Student: Our starting design is a nanobody against a STAS domain-containing protein from Pseudomonadota.

Target: MTQNEGNLRVIRQTNQNIVIMEGMLDHEFARSLVPLAEKLTPPIIFDASRVSLITAAGSRVLLAFYQHFGVKPVLLNASPNILDVLKLTGTINYITLANDQPSLLGSTAK

Starting nanobody: QVQLQESGGGLVQPGGSLRLSCTASESIDSFLSMGWYRQISGKERELVARIRIADDDTDYSDSVKGRFTITRDNTKNTVYLQMNSLKRGDTAVYYCNAYRIEDRIQEDIWGQGTQVTVSS

How does it sit?

Tutor: Numbering each chain sequentially, the binder's CDR2 lies on the target's strands around Arg9, Ile20 and Asp47. CDR3 covers target Leu76 and Ala98 through Pro102, with framework Tyr37 and Trp110 also against Pro102. All structures and binding changes here are computed, and none is confirmed by measurement.

Student: Binder Asp57 forms a salt bridge with target Arg50. Is Asp57→Gln worth pursuing?

Tutor: Not for binding, which is predicted to be about unchanged. The pose shifts and Gln57 rests against Arg50, so the charge seems dispensable.

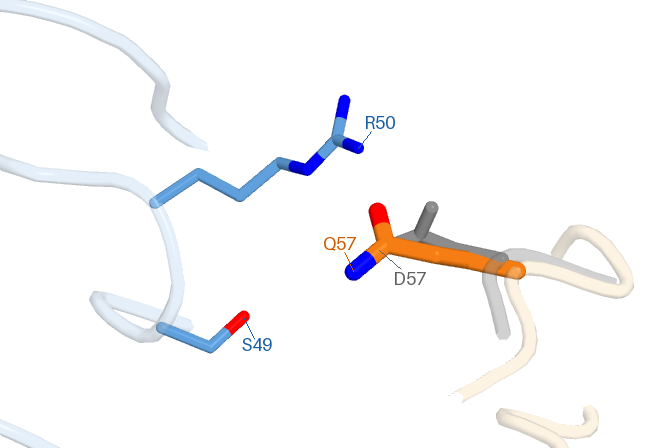
Asp57→Gln by target Ser49 and Arg50, with the old side chain gray, the new orange and the target's residues blue. Only one of the repeated predictions is pictured each time, with dashes for its possible hydrogen bonds; a bond that most other predictions lack is treated as absent in the text.

Student: Binder Ala54 touches target Ile11. Weaker or stronger with Ala54→Val?

Tutor: Neither, as modelled. Valine also reaches Gln13, but the shifted pose puts binder Arg52 near target Arg50, perhaps offsetting added packing.

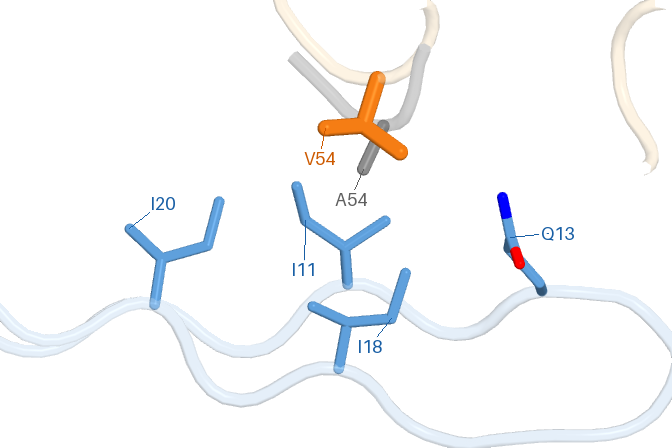
Ala54→Val by target Ile11, Gln13, Ile18 and Ile20.

Student: Back to Asp57, paired with target Arg50. Does Asp57→Gly tighten or loosen binding?

Tutor: It loosens it, the prediction says, and no reliable pose emerges. Since glutamine is tolerated, losing the side chain or making the backbone more flexible is the likely cost.

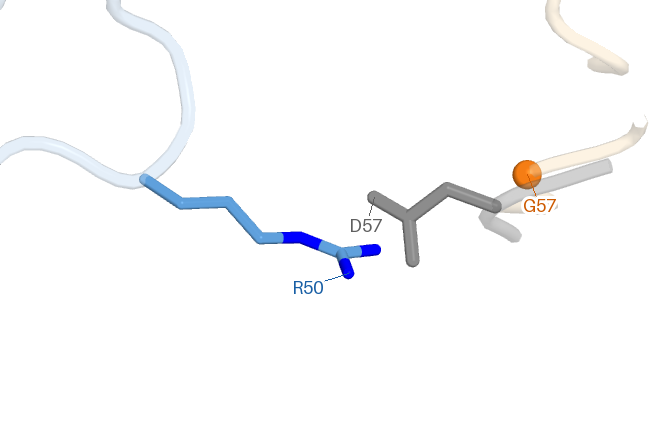
Asp57→Gly by target Arg50.

Student: Binder Asp29, in CDR1, grazes target Gln13. After Asp29→Ser, is binding more or less avid?

Tutor: Apparently neither, as computed. The pose shifts and serine makes no lasting contact, suggesting a peripheral position.

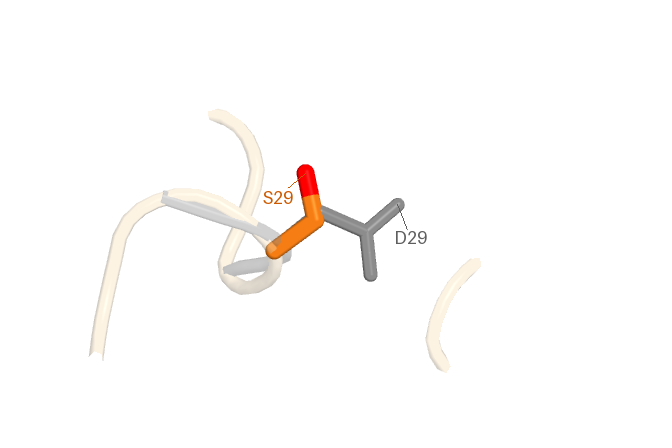
Asp29→Ser, with the old binder laid onto the new pose and no target residue close enough to draw.

Student: Binder Arg52 lies on target Ile20, salt-bridges Asp47 and hydrogen-bonds Ser49. Claim: Arg52→Trp beats the best design so far. Agree or disagree?

Tutor: Disagree; predicted binding is far worse, with no dependable pose. A bulky, neutral ring presumably cannot replace arginine's pairing with Asp47.

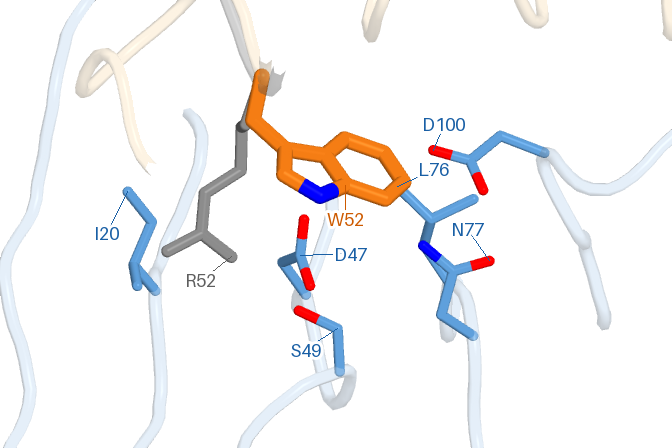
Arg52→Trp laid onto the earlier pose, near target Ile20, Asp47 and Ser49.

Student: Binder Ile101, in CDR3, only brushes target Gln16, Val74 and Ala98. Is Ile101→Phe worth pursuing?

Tutor: Yes, it is predicted to bind better, and we carry it forward. In a shifted pose, Phe101 packs against Ile45, Val74 and Ala98, and a backbone hydrogen bond links it to Gln16. Binder Glu102 also bonds to target Asn15. The larger ring probably covers a hydrophobic patch that isoleucine hardly reaches.

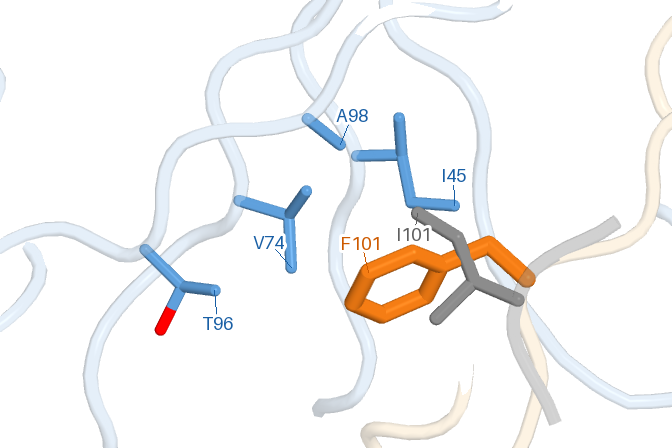
Ile101→Phe by target Ile45, Val74, Thr96 and Ala98.

Student: Binder Arg50 salt-bridges target Asp100 and hydrogen-bonds its backbone. Weaker or stronger with Arg50→Lys?

Tutor: Stronger, by prediction, so it joins Phe101. Lysine keeps the salt bridge without the backbone bond. Binder Asp108 settles against target Pro102, while binder Arg52 loses its bond to Ser49. These contacts don't clearly explain the gain.

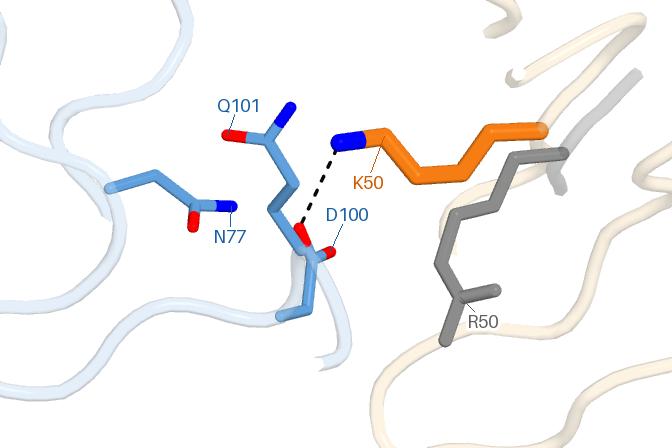
Arg50→Lys by target Asn77, Asp100 and Gln101.

Student: Binder Arg52 still holds target Ile20 and Asp47, close to the like-charged Arg9. Does Arg52→Lys tighten or loosen binding?

Tutor: It loosens it greatly in the model. The binder sits differently, with Lys52 making no stable contact. Charge alone seems insufficient; given tryptophan's result too, arginine's reach and flat, hydrogen-bonding tip probably matter.

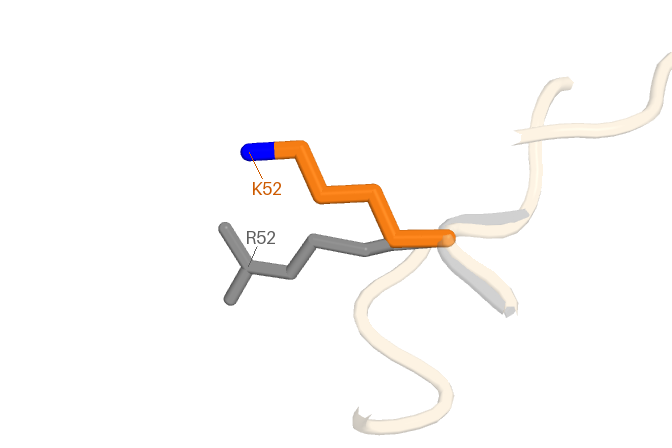
Arg52→Lys, with the old binder laid onto the new pose and no target residue within drawing range.

Student: Binder Asp55 salt-bridges target Arg9 and touches Ile20. After Asp55→Asn, is binding more or less avid?

Tutor: Much less avid, computationally. Asparagine keeps Ile20 but loses Arg9. Binder Arg52 also leaves Ile20 and pairs with target Asp100, whose salt bridge to binder Lys50 breaks. With the shape so similar, the negative charge likely organizes this network.

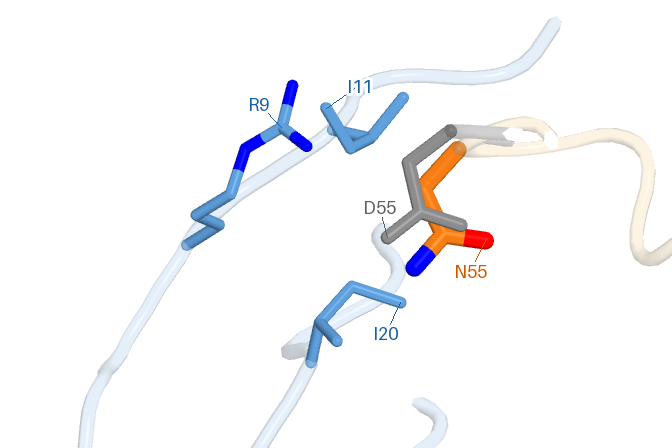
Asp55→Asn by target Arg9, Ile11 and Ile20.

Student: Binder Asp29 now has a backbone hydrogen bond with target Gln13. Claim: this time Asp29→Ser beats the best design so far. Agree?

Tutor: Disagree; they are predicted to be about equal. Serine only skims Gln13, so that bond seems to add little.

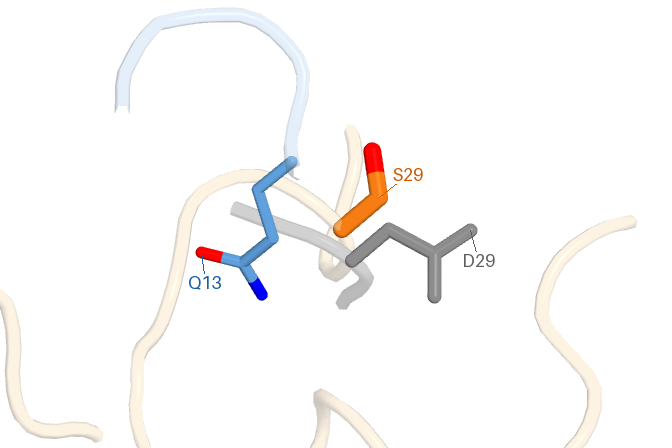
Asp29→Ser by target Gln13.

Student: Binder Tyr99 rests on target Leu76, Asn99 and Asp100. Is Tyr99→Arg worth pursuing?

Tutor: No, modelled binding is far worse, and no trustworthy pose appears. Even with Asp100 nearby, a positive charge seems a poor substitute for the ring's packing.

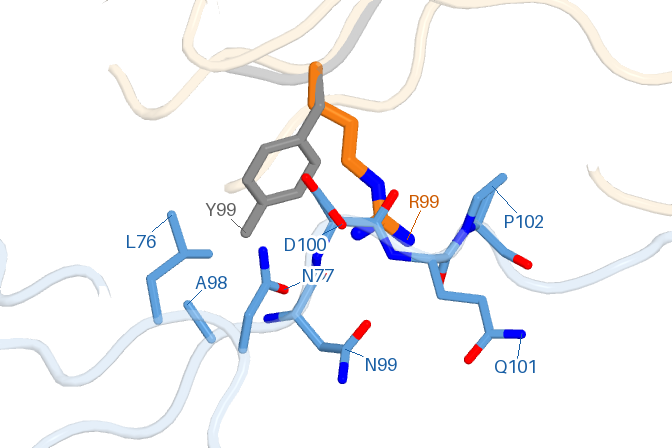
Tyr99→Arg laid onto the earlier pose, near target Leu76, Asn99 and Asp100.

Student: Weaker or stronger with Tyr99→Ser, at that same spot on Leu76, Asn99 and Asp100?

Tutor: Far weaker, as predicted. The pose changes and serine has no consistent contact. It retains a hydroxyl, so both substitutions point to the aromatic ring as the important part.

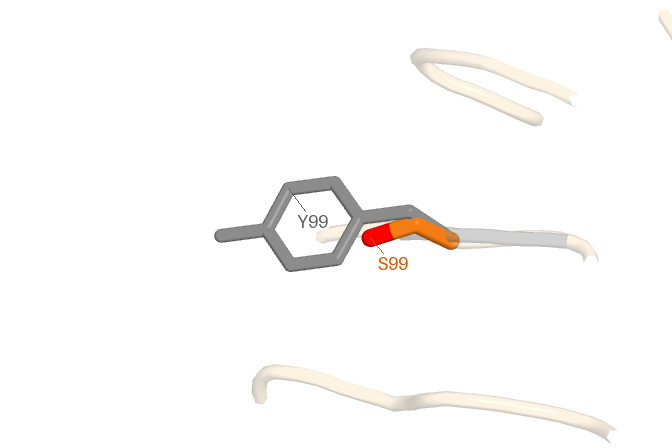
Tyr99→Ser, with the old binder laid onto the new pose and no target residue near enough to show.

Student: Binder Phe101 covers target Ile45, Val74 and Ala98 and has its backbone bond with Gln16. Does Phe101→Thr tighten or loosen binding?

Tutor: It loosens it sharply, by the look of the prediction. The binder docks differently and Thr101 has no steady partner. Threonine is probably too small and polar for this patch.

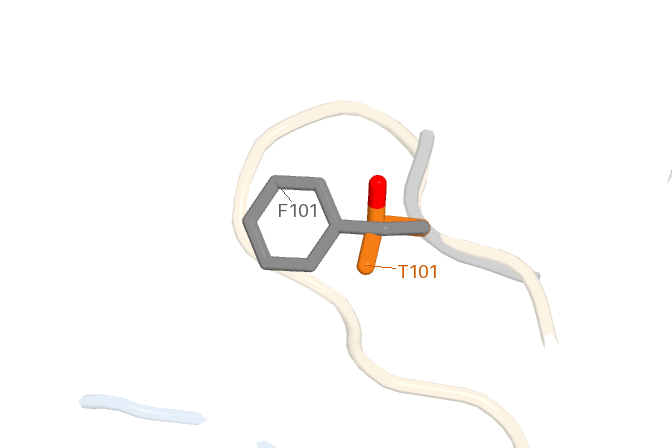
Phe101→Thr, with the old binder laid onto the new pose and no target residue close enough to draw.

Student: Binder Asp108 touches target Pro102. After Asp108→Phe, is binding more or less avid?

Tutor: More avid, the model suggests, so we keep it alongside Phe101 and Lys50. The ring spreads over Asp100, Gln101, Pro102 and Ala109. Binder Gln106 gains a bond to target Asn99's backbone, though binder Leu32 leaves Ile45. Aromatic rings suit proline, and removing a negative charge near Asp100 may also help.

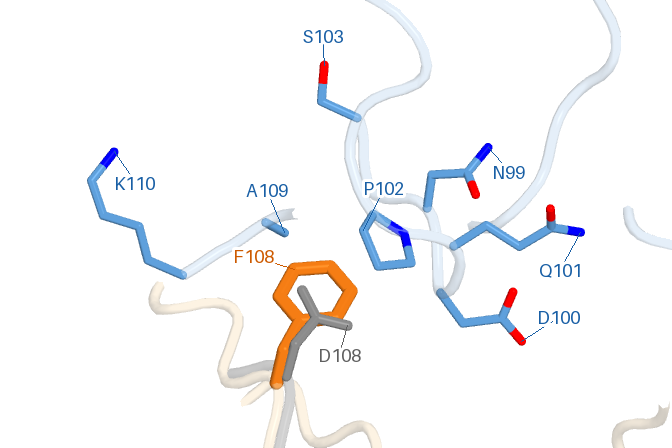
Asp108→Phe by target Asp100, Gln101, Pro102 and Ala109.

Student: Binder Asp29 is back to grazing target Gln13. Claim: Asp29→Glu improves on the best design so far. Agree?

Tutor: Disagree; computed binding is about equal. Glu29 makes backbone hydrogen bonds with Gln13 and Thr14, but contacts at this edge apparently count for little.

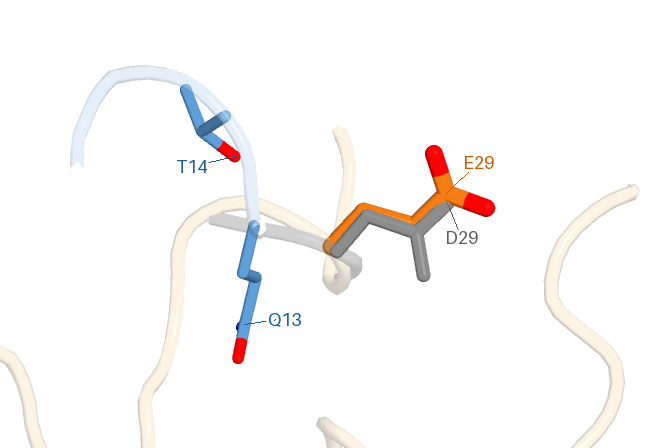
Asp29→Glu by target Gln13 and Thr14.

Student: Binder Lys50 lies against target Asp100 in a salt bridge. Is Lys50→Tyr worth pursuing?

Tutor: No, it is expected to bind far worse, and no convincing pose forms. Arginine and lysine both pair with Asp100, so lost charge, perhaps with added bulk, is the likely cause.

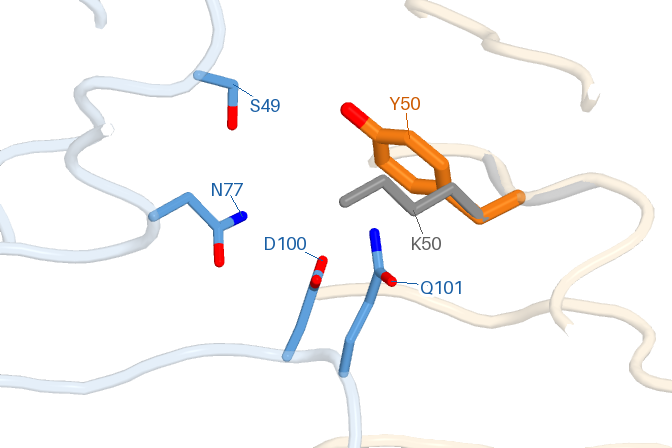
Lys50→Tyr laid onto the earlier pose, near target Ser49, Asn77, Asp100 and Gln101.

Student: Binder Phe101 now sits on target Val74 and Ala98, still bonded to Gln16. Weaker or stronger with Phe101→Tyr?

Tutor: Neither, in the prediction, so phenylalanine stays. Tyrosine keeps those contacts and touches Ile45. The ring seems to do the work, with the hydroxyl merely tolerated.

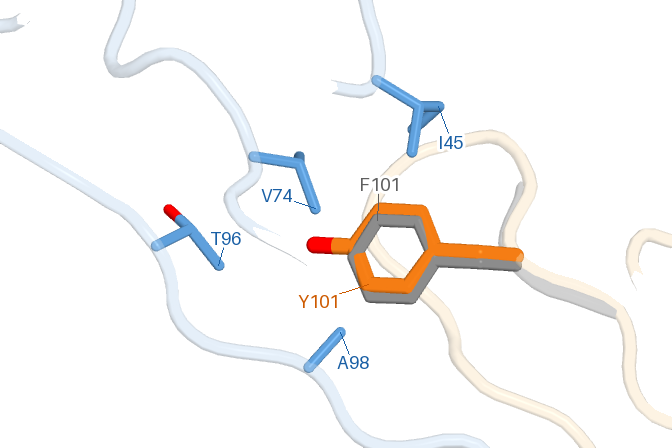
Phe101→Tyr by target Ile45, Val74, Thr96 and Ala98.

Student: Binder Ser33 hydrogen-bonds target Asp100. Does Ser33→Asp tighten or loosen binding?

Tutor: It loosens it greatly, as modelled. The pose changes and Asp33 finds no lasting contact, plausibly because Asp100 repels an acid placed where a hydrogen-bond donor was.

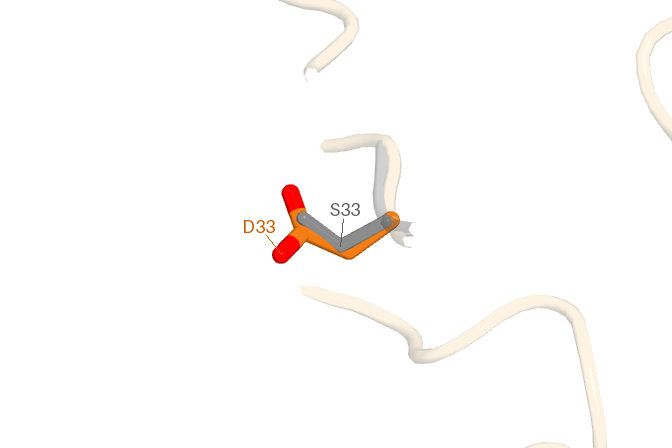
Ser33→Asp, with the old binder laid onto the new pose and no target residue within drawing range.

Student: Which design is best overall?

Tutor: The one with Arg50→Lys/Ile101→Phe/Asp108→Phe. It is predicted to bind far better than the start, with a confidently modelled interface.

Final nanobody: QVQLQESGGGLVQPGGSLRLSCTASESIDSFLSMGWYRQISGKERELVAKIRIADDDTDYSDSVKGRFTITRDNTKNTVYLQMNSLKRGDTAVYYCNAYRFEDRIQEFIWGQGTQVTVSS

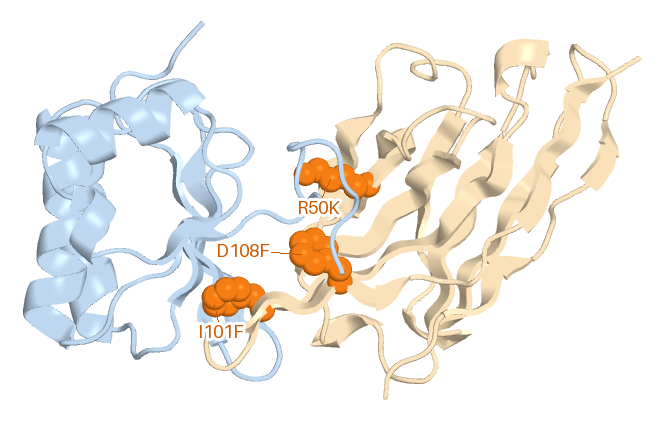
The final complex, with the target pale blue, the binder pale orange and side chains that differ from the start as orange spheres.

Student: So what does this target want from a binder?

Tutor: The predictions favor matched charges together with aromatic packing. On the polar side, they favor binder Arg52 facing target Asp47, Asp55 facing Arg9, and both Ser33 and a positive residue at 50, preferably lysine, facing Asp100. In CDR3 they favor rings: Tyr99 on target Leu76, phenylalanine or tyrosine at 101 on Val74 and Ala98, and Phe108 on Pro102.

Binder positions 29, 54 and 57 tolerate some change, without predicted gain. The predictions argue against glycine at 57, an acid at 33, neutralizing 50 or 55, replacing Arg52 even with lysine, and trading the rings at 99 or 101 for polar or charged side chains.